Changes to a nanobody that binds an mRNA interferase, taken one mutant at a time

The target is an mRNA interferase from Bacteroidota, and the binder is a nanobody; each chain is numbered in sequence from its first residue.

Target sequence: MVTKPFEIYLANLNQKKGHEVGKTRPVVVVHSQLIEGLLTTSMICPITTQLSSATLLRVHIPFQDAATTGLSGPSDVIVDQIRSIDNQRLIKKLGELPSAQAEQLQKNLQTILAV

Starting nanobody, the first reference: EVQLVESGGGLVQPGGSLRLSCTASGMFPSNNRMGWYRQAPGNQRELAATITTGGYTKYADSVKGRFTISRDKNTVYLQMNSLKPEDTAVYYCHLSFLDREGFYHEYWGQGTQVTVSS

Folding the sequences together gives this model.
């Protein structure tokens, strides 16, 4: 499996991998395309329906983009919960972030990582 | 406790039309996605069309211009025009949503057969 930047997947983020029938939630891939296919893991940020007005720690995904994102309601990317997960935890692709939200996510990540 | 009740399938000649309907009942969030997936014998289940409660639609390329999805609250309709033998499949109503905690849920109907005889 090769993931690309700003793709949205359903992922199983619980303690066990590969063998647990568990809950899934959407995540967005945030690693560079320069490392595509080099790793068996992906760097992701989770997506939540518990919306917030926090400007640096959240990127809002409006409902109007649902055809592109595959989401079923307005959502936020939780920028500061960036983590690496095994690709086996990725269940299926839902869609992609639109370019405006992808640019905002890049800027927010650069800011919180002090780069 | 979430239930999906489909109707409207049947036998039709090529070039004909059918209208499918599906009603979702039970407890689920007001923001959700409903739609139709289809499965021909020997194939994987594939998207035909989806629509959100906000009215945002998505179609498979194979049905664009021929199928129209619409919804009224918890009832979704698929108007299928200019039907081809390749549209022959079992059509499954699908409901998906993210719950308040952000977890994904999905439910499927029992399926309704659509047959387009050549």
């Amino acid at each position: 499996m090769v993931t690309k930047p700003f793709e949205i997947y359903l992922a199983n983020l619980n303690q066990k991998k590969g063998h647990e029938v568990g809950k899934t939630r959407p995540v967005v891939v945030v690693h560079s395309q320069l490392i595509e296919g080099l790793l068996t893991t992906s760097m992701i940020c989770p997506i939540t329906t518990q919306l917030s007005s926090a400007t640096l720690l959240r990127v809002h995904i409006p409902f109007q983009d649902a055809a592109t994102t595959g989401l079923s309601g307005p959502s936020d990317v939780i920028v500061d919960q960036i983590r690496s997960i095994d690709n086996q935890r990725l269940i299926k692709k839902l869609g992609e972030l639109p370019s405006a939200q992808a640019e905002q996510l890049q800027k927010n990540l650069q800011t919180i990582l002090a780069v | 406790e979430v239930q999906l009740v489909e109707s409207g399938g049947g036998l039709v000649q090529p070039g004909g039309s059918l209208r499918l309907s599906c009603t979702a009942s039970g407890m689920f969030p007001s923001n959700n996605r409903m739609g139709w997936y289809r499965q021909a014998p020997g194939n994987q289940r594939e998207l035909a069309a989806t629509i959100t409660t906000g009215g945002y639609t998505k179609y498979a390329d194979s049905v664009k211009g021929r199928f129209t999805i619409s919804r009224d609250k918890n009832t979704v309709y698929l108007q299928m025009n200019s039907l081809k033998p390749e549209d022959t499949a079992v059509y499954y109503c699908h409901l998906s949503f993210l719950d308040r905690e952000g977890f994904y849920h999905e439910y499927w109907g029992q399926g309704t057969q659509v047959t387009v005889s050549s």

None of these nanobodies has been made or tested: the structures and the binding effects described here are all computed predictions.

What happens when Tyr56, in the nanobody's CDR2, becomes leucine (Y56L)? Predicted binding is reduced, so the starting design remains the reference. Tyr56 packs against the target's Phe63, Gln64 and Ala66, while Leu56 keeps only Gln64 and Ala66. Elsewhere the binder's Asn31 picks up packing on Phe63, and the backbone of Gly102 gains a hydrogen bond to Thr49, yet the prediction still falls. One possible reason is that leucine lacks tyrosine's polar hydroxyl, next to a polar glutamine.

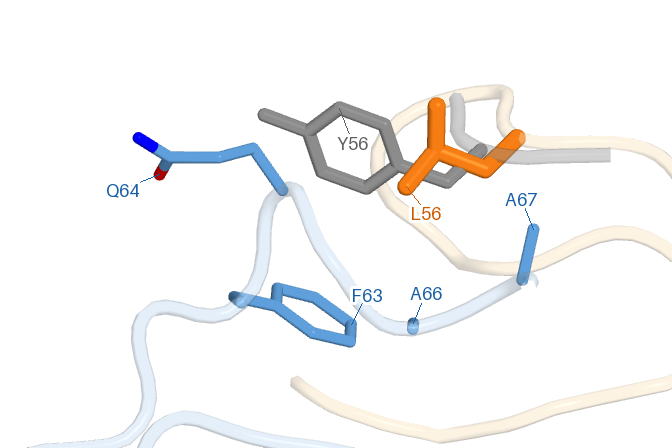
Close-up of Y56L, with the old side chain in gray, the new one in orange, and the target's Phe63, Gln64, Ala66 and Ala67 in blue. These views use one predicted model apiece and draw its polar contacts as dashes; only those that persist from model to model count as bonds in the text.

What if Tyr104, in CDR3, is replaced by isoleucine (Y104I)? The predicted effect is strongly negative, and the change is dropped. In the reference, Tyr104 packs on the target's Leu10, and its backbone pairs with the backbone of Thr24 through a hydrogen bond. With isoleucine the model finds no placement it can trust, so no new contacts can be read. Isoleucine is greasy enough for Leu10, but it has neither the aromatic ring nor the hydroxyl, and that probably counts against it.

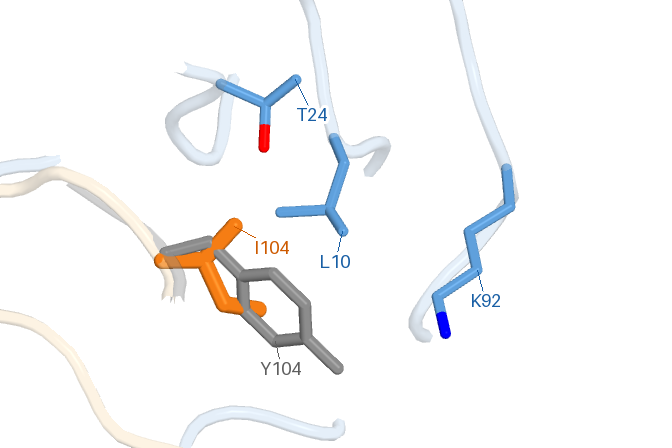
Close-up of Y104I, laid onto the earlier design's pose, with the target's Leu10, Thr24 and Lys92.

Can Tyr56 become tryptophan while Arg100, in CDR3, becomes tyrosine (Y56W and R100Y)? This mutant comes out behind in the prediction, and the reference stays as it was. Trp56 holds on to Gln64 but loses the packing on Phe63 and Ala66. At position 100 the contacts are made by the backbone: those to Thr49 and Gln50 shrink to Gln50 alone. Asn31 gains packing on Phe63. Tryptophan, like leucine, lacks tyrosine's hydroxyl, which may contribute, but the two changes cannot be told apart here.

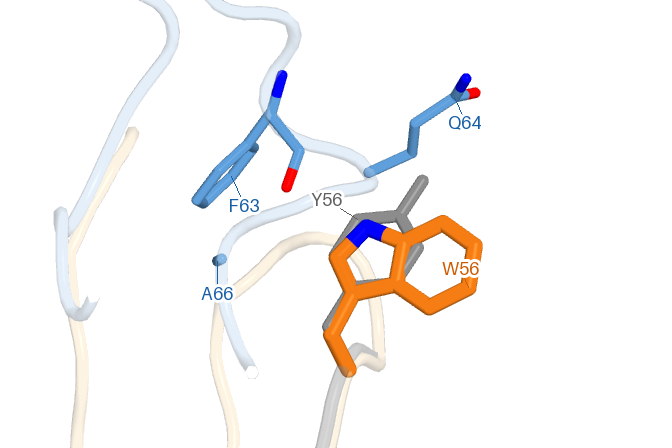
Close-up of Y56W, with the target's Phe63, Gln64 and Ala66.

Does leucine do the job of Tyr104 (Y104L)? Predicted affinity decreases sharply, and tyrosine stays. The contacts at stake are again the packing on the target's Leu10 and the backbone pairing with Thr24. Once more the modelled complex is too uncertain to show what replaces them. Leucine differs from isoleucine in shape but shares its lack of a ring and a polar group, so the same inference fits both.

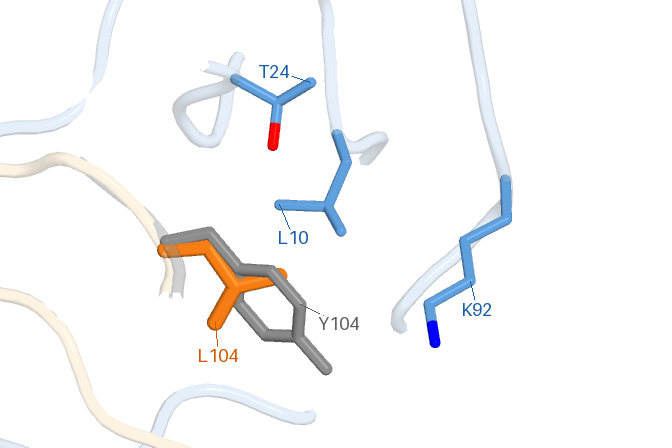
Close-up of Y104L, laid onto the earlier design's pose, with the target's Leu10, Thr24 and Lys92.

What does shortening Glu101, in CDR3, to aspartate do (E101D)? Predicted binding is essentially unchanged, and the change is not carried forward. Before and after, the residue's backbone makes a hydrogen bond to the target's Arg25. Asn31 also gains packing on Phe63, with no visible benefit. The result is easy to accept: aspartate keeps the negative charge, and the listed contact does not depend on the side chain.

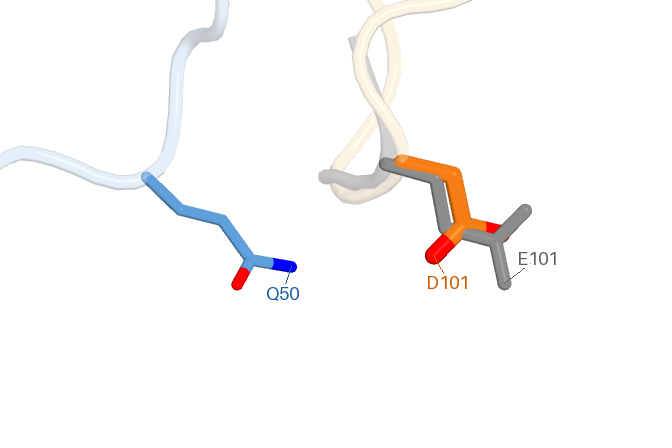
Close-up of E101D, with the target's Gln50.

Is there room for a glutamate in place of Gly102, in CDR3 (G102E)? The change is predicted to be very harmful, and glycine is kept. Gly102 lies close to the target's Thr24, Arg25, Pro26 and Thr49, though it makes only light contact with them. With glutamate, the model offers no dependable arrangement. A negative charge near Arg25 might sound attractive, but the likelier lesson is one of size: a long side chain has to fit where there was none.

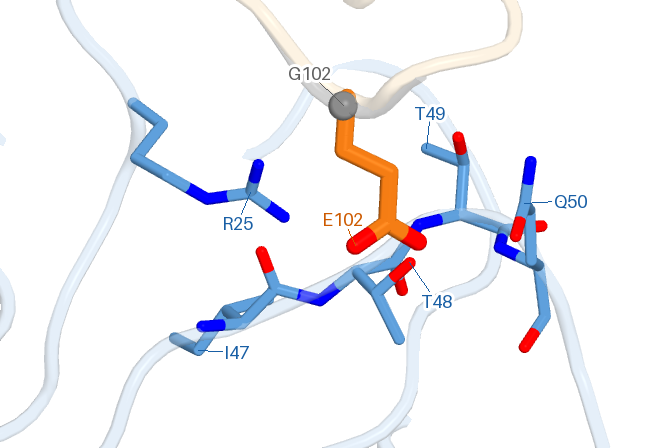
Close-up of G102E, laid onto the earlier design's pose, with the target's Arg25, Ile47, Thr48, Thr49 and Gln50.

What if charges go in at two tyrosines together, with Tyr56 becoming glutamate and Tyr104 becoming arginine (Y56E and Y104R)? Predicted binding is greatly reduced, and neither change is kept. Tyr56 had been packing on the target's Phe63, Gln64 and Ala66, and Tyr104 on Leu10. Neither replacement gets a reliable position in the model. Arginine is a poor chemical match for greasy Leu10, which may be part of the trouble, but the mutant does not show how much each change costs.

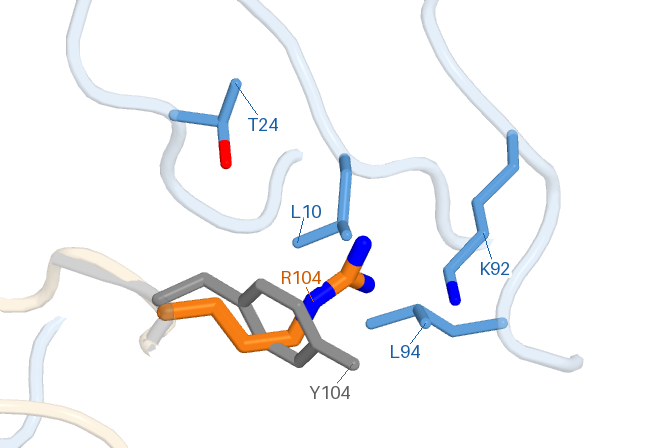
Close-up of Y104R, laid onto the earlier design's pose, with the target's Leu10, Thr24, Lys92 and Leu94.

Would a larger greasy side chain serve at Leu98, in CDR3 (L98W)? The mutant falls far behind in the prediction, and leucine stays. Leu98 packs on the target's Pro26 and Thr49, and its backbone makes a hydrogen bond to Ser72. None of this can be traced in the mutant, whose pose is not trustworthy. Since tryptophan is also hydrophobic, its much greater bulk is the natural suspect.

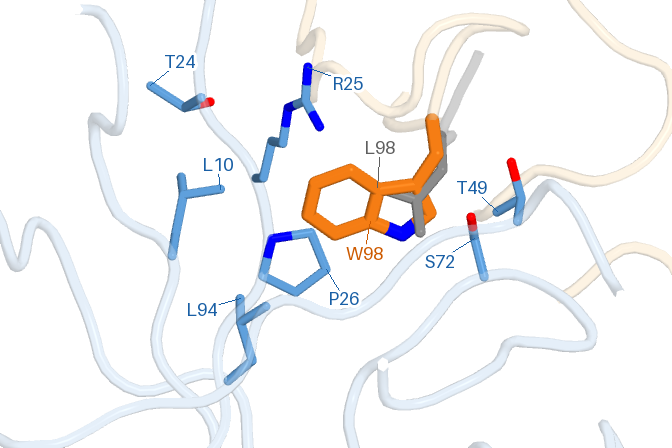
Close-up of L98W, with the target's Leu10, Thr24, Arg25, Pro26, Thr49, Ser72 and Leu94.

What follows if Arg33, in CDR1, becomes proline and Tyr56 becomes tryptophan (R33P and Y56W)? Predicted affinity drops severely, and the reference is untouched. The side chain of Arg33 makes hydrogen bonds to the backbone of the target's Ala66 and Leu71 and packs on Gly70. Proline's side chain cannot form hydrogen bonds, so those would be lost, a plausible part of the harm. Y56W came out behind in its earlier pairing too, and with no settled pose the blame cannot be divided.

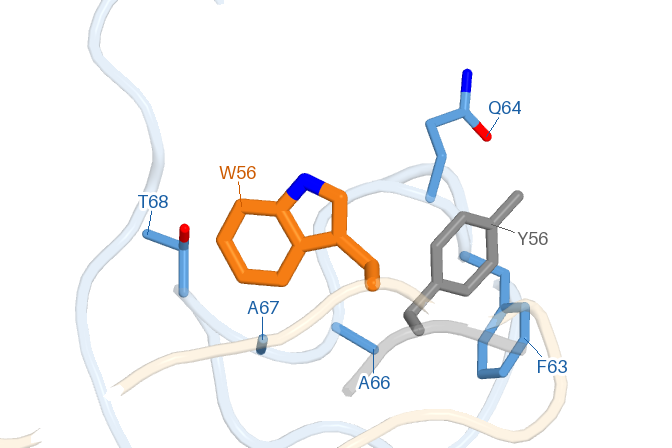
Close-up of Y56W, with the target's Phe63, Gln64, Ala66, Ala67 and Thr68.

Can CDR2 be given more to press against the target, with Thr53 becoming isoleucine and Gly54 becoming arginine (T53I and G54R)? Predicted binding stays about level, and the pair is left out. The original residues come only lightly near the target's Phe63, whereas both Ile53 and Arg54 pack on it. More contact therefore brings no predicted gain. The contacts alone do not say why; one change may even offset the other.

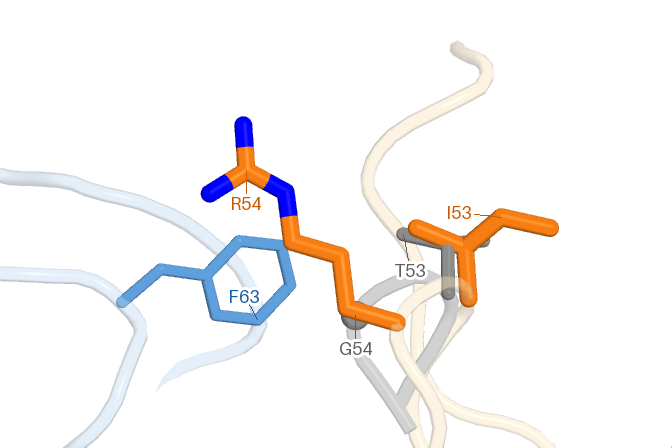
Close-up of T53I and G54R, with the target's Phe63.

What if two CDR3 residues change, Ser96 to aspartate and Phe103 to tyrosine (S96D and F103Y)? Predicted binding is improved, and both changes pass into a new reference. Position 96 still just grazes the target's Ser72, and position 103 still packs on Lys23 and Arg25. Elsewhere, the binder's Lys58 now packs on Ala67 and makes a hydrogen bond to its backbone, while Arg33 gives up its bond to the backbone of Ala66. Tyrosine's hydroxyl may suit the polar, charged surroundings of position 103, but the changes came together and the credit stays shared.

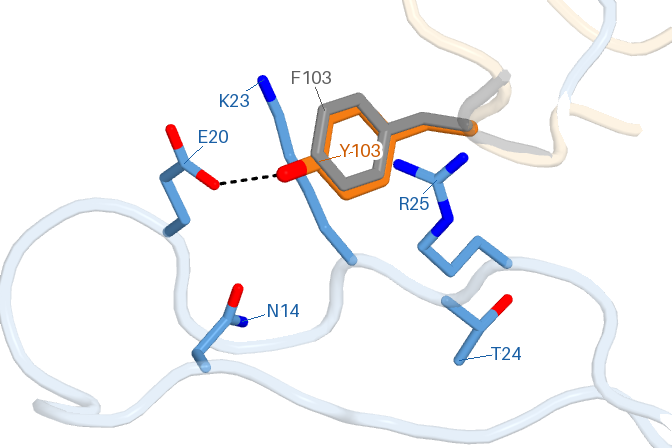
Close-up of F103Y, with the target's Asn14, Glu20, Lys23, Thr24 and Arg25.

Starting from that new reference, what do leucine at Phe97 and lysine at Gly102, both in CDR3, bring (F97L and G102K)? The predicted effect is strongly negative, and both are discarded. Phe97 only skims the target's Ser72, and Gly102 lies lightly against Thr24, Arg25, Pro26 and Thr49. The mutant has no pose worth reading. Lysine is long, as glutamate was, so bulk at position 102 is again a reasonable suspect, though F97L may add to the loss.

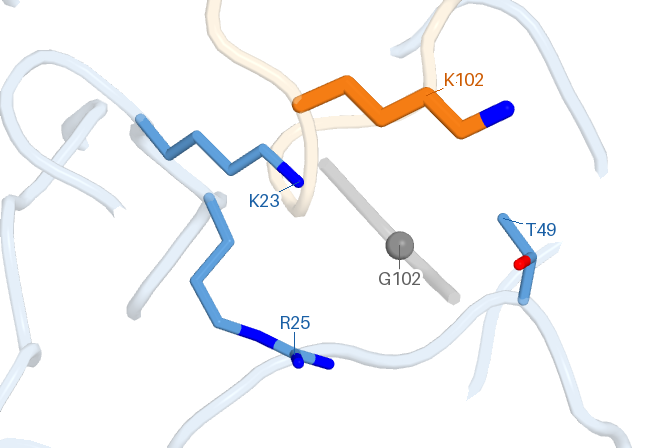
Close-up of G102K, laid onto the earlier design's pose, with the target's Lys23, Arg25 and Thr49.

What does tyrosine do in place of His105, in CDR3 (H105Y)? This mutant comes out ahead in the prediction and becomes the reference, on top of S96D and F103Y. His105 has no lasting contact with the target; Tyr105 just reaches Lys23. The backbone of Gly102 gains a hydrogen bond to Thr49, while Lys58 loses its bond to the backbone of Ala67 and the backbone of Arg100 loses the one to Gln50. Because this change was made alone, the predicted gain belongs to it, perhaps through tyrosine's larger, still polar side chain.

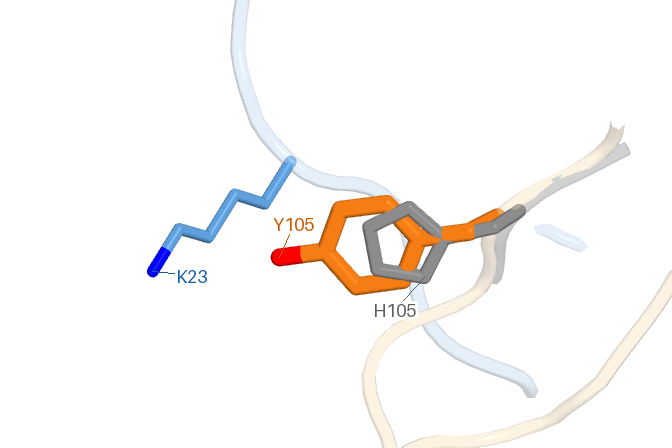
Close-up of H105Y, with the target's Lys23.

Could CDR3 take serine at Leu98 and arginine at Tyr104 (L98S and Y104R)? Predicted binding is cut heavily, and the reference keeps both original residues. Leu98 was packing on the target's Pro26 and Thr49, with a backbone hydrogen bond to Ser72; Tyr104 was packing on Leu10 and pairing with the backbone of Thr24. The model cannot place the mutant with confidence. Both changes swap a largely hydrophobic side chain for a polar or charged one, which likely hurts, but their shares cannot be separated.

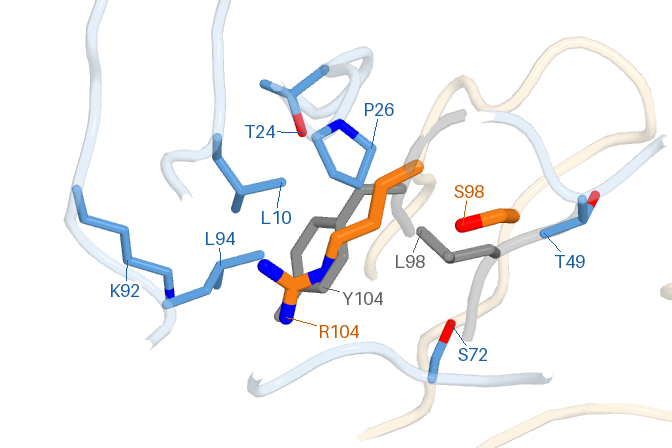
Close-up of Y104R and L98S, with the target's Leu10, Thr24, Pro26, Thr49, Ser72, Lys92 and Leu94.

And valine at Tyr104 (Y104V)? Predicted affinity again decreases sharply, and the change is rejected. This time the contacts can be read, and those of position 104 look preserved: packing on the target's Leu10 and the backbone pairing with Thr24. Asp96 even gains a hydrogen bond to Ser72, while Gly102 loses its backbone bond to Thr49. So the contacts do not account for the size of the drop. Valine is far smaller than tyrosine and has no ring, which may matter in ways a contact list misses.

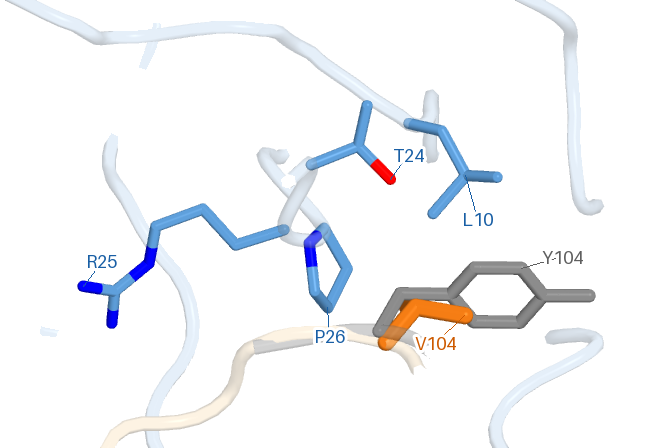
Close-up of Y104V, with the target's Leu10, Thr24, Arg25 and Pro26.

Can two arginines give way to uncharged polar residues, asparagine at Arg33 and glutamine at Arg100 (R33N and R100Q)? The pair is predicted to be harmful, and both arginines remain. Oddly, both positions keep their listed contacts: residue 33 bonds to the backbone of the target's Gly70 and packs on Ser72, and the backbone of residue 100 bonds to Thr49. Tyr104 and Glu106 even gain contacts with Lys92, and Leu98 with Leu71. Against that, Asn31 and Tyr56 lose their packing on Phe63. Those losses may weigh in, but the contacts give no clear explanation.

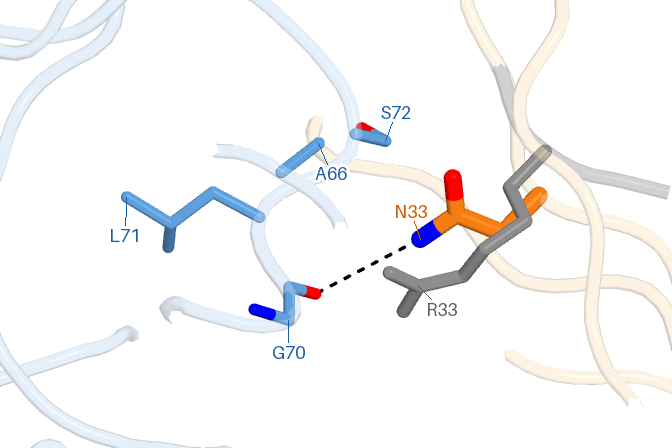
Close-up of R33N, with the target's Ala66, Gly70, Leu71 and Ser72.

What if Tyr56 becomes threonine while Gly102 becomes serine (Y56T and G102S)? Predicted binding is improved, and both changes join the reference. Tyr56 had packed on the target's Phe63 and Gln64; the side chain of Thr56 instead makes a hydrogen bond to the backbone of Gln64. Ser102 bonds to Thr48 and Thr49 through its side chain and packs on Thr48, where glycine had offered only its backbone to Thr49. The backbone of Arg100 regains Gln50, and that of Leu98 loses Ser72. Small, polar side chains seem to suit both places, though the gain cannot be assigned to either change.

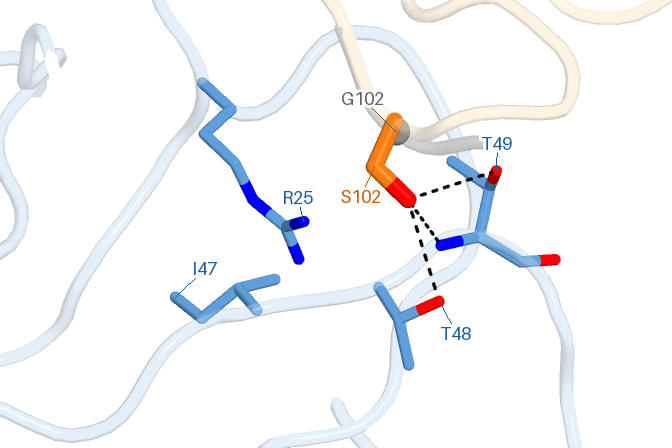
Close-up of G102S, with the target's Arg25, Ile47, Thr48 and Thr49.

Does another aromatic ring work at Tyr104, with tryptophan there and leucine at Phe97 (F97L and Y104W)? The mutant lands far behind in the prediction, and neither change is adopted. Tyr104 was still packing on the target's Leu10 and pairing with the backbone of Thr24, and Phe97 was barely in reach of Ser72. No credible pose emerges for the mutant. Tryptophan keeps a ring but is bulkier than tyrosine and lacks its hydroxyl, a possible reason, though F97L may share the blame.

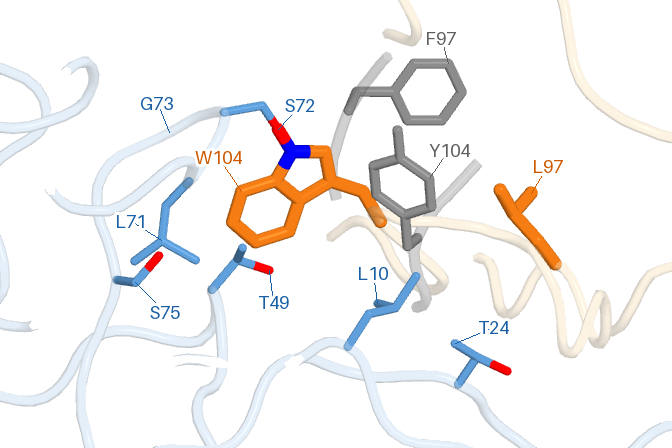
Close-up of Y104W and F97L, with the target's Leu10, Thr24, Thr49, Leu71, Ser72, Gly73 and Ser75.

What becomes of the reference with valine at Asn31, in CDR1, and tryptophan at Tyr103, in CDR3 (N31V and Y103W)? Predicted binding is strongly reduced, and the reference holds. Val31 keeps the packing on the target's Phe63 but loses Pro74. Trp103 still packs on Lys23 and Arg25 and adds Thr24, yet the neighboring Tyr105 loses its hydrogen bond to Lys23. Tryptophan's extra bulk may disturb that neighbor, but the two changes are not separated.

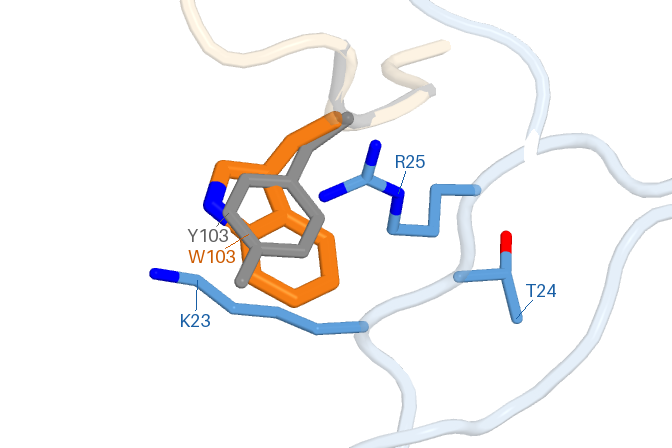
Close-up of Y103W, with the target's Lys23, Thr24 and Arg25.

Which design stands best overall? It is the one that carries S96D, F103Y, H105Y, Y56T and G102S, and its predicted binding is far better than that of the starting nanobody.

Best design: EVQLVESGGGLVQPGGSLRLSCTASGMFPSNNRMGWYRQAPGNQRELAATITTGGTTKYADSVKGRFTISRDKNTVYLQMNSLKPEDTAVYYCHLDFLDRESYYYEYWGQGTQVTVSS

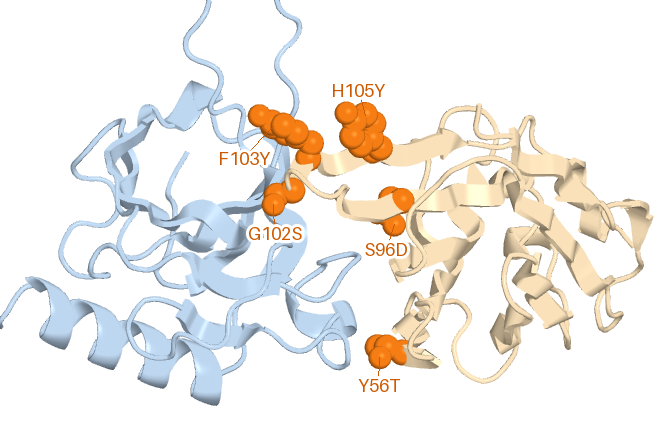
The whole final complex, with the target in pale blue, the binder in pale orange, and the side chains that differ from the start shown as orange spheres.

What, then, does this target want from a binder? The predictions favor a CDR3 that carries most of the interface, with tyrosine at 104 above all, against the target's Leu10 and Thr24: isoleucine, leucine and valine each fail badly there on their own, and arginine and tryptophan fail in company. Position 98 favors leucine, against Pro26 and Thr49; tryptophan is predicted to be far too much, and serine did badly alongside another change. Position 102 favors something small. Glutamate alone is very harmful, lysine fared no better in a pair, and serine appears in a winning pair, beside Thr48 and Thr49.

Near Lys23 and Arg25, tyrosine is favored at 105 on its own evidence and at 103 more tentatively, since it arrived with S96D. Glutamate and aspartate are interchangeable at 101. At position 56, a small polar threonine that reaches the backbone of Gln64 looks promising, while leucine is a poor choice. Arginine at 33, phenylalanine at 97 and asparagine at 31 are best left alone, although their replacements were only ever tried in pairs. What to avoid is bulk at 98 and 102, loss of the tyrosine at 104, and the assumption that extra packing, such as that on Phe63 from positions 53 and 54, must strengthen predicted binding.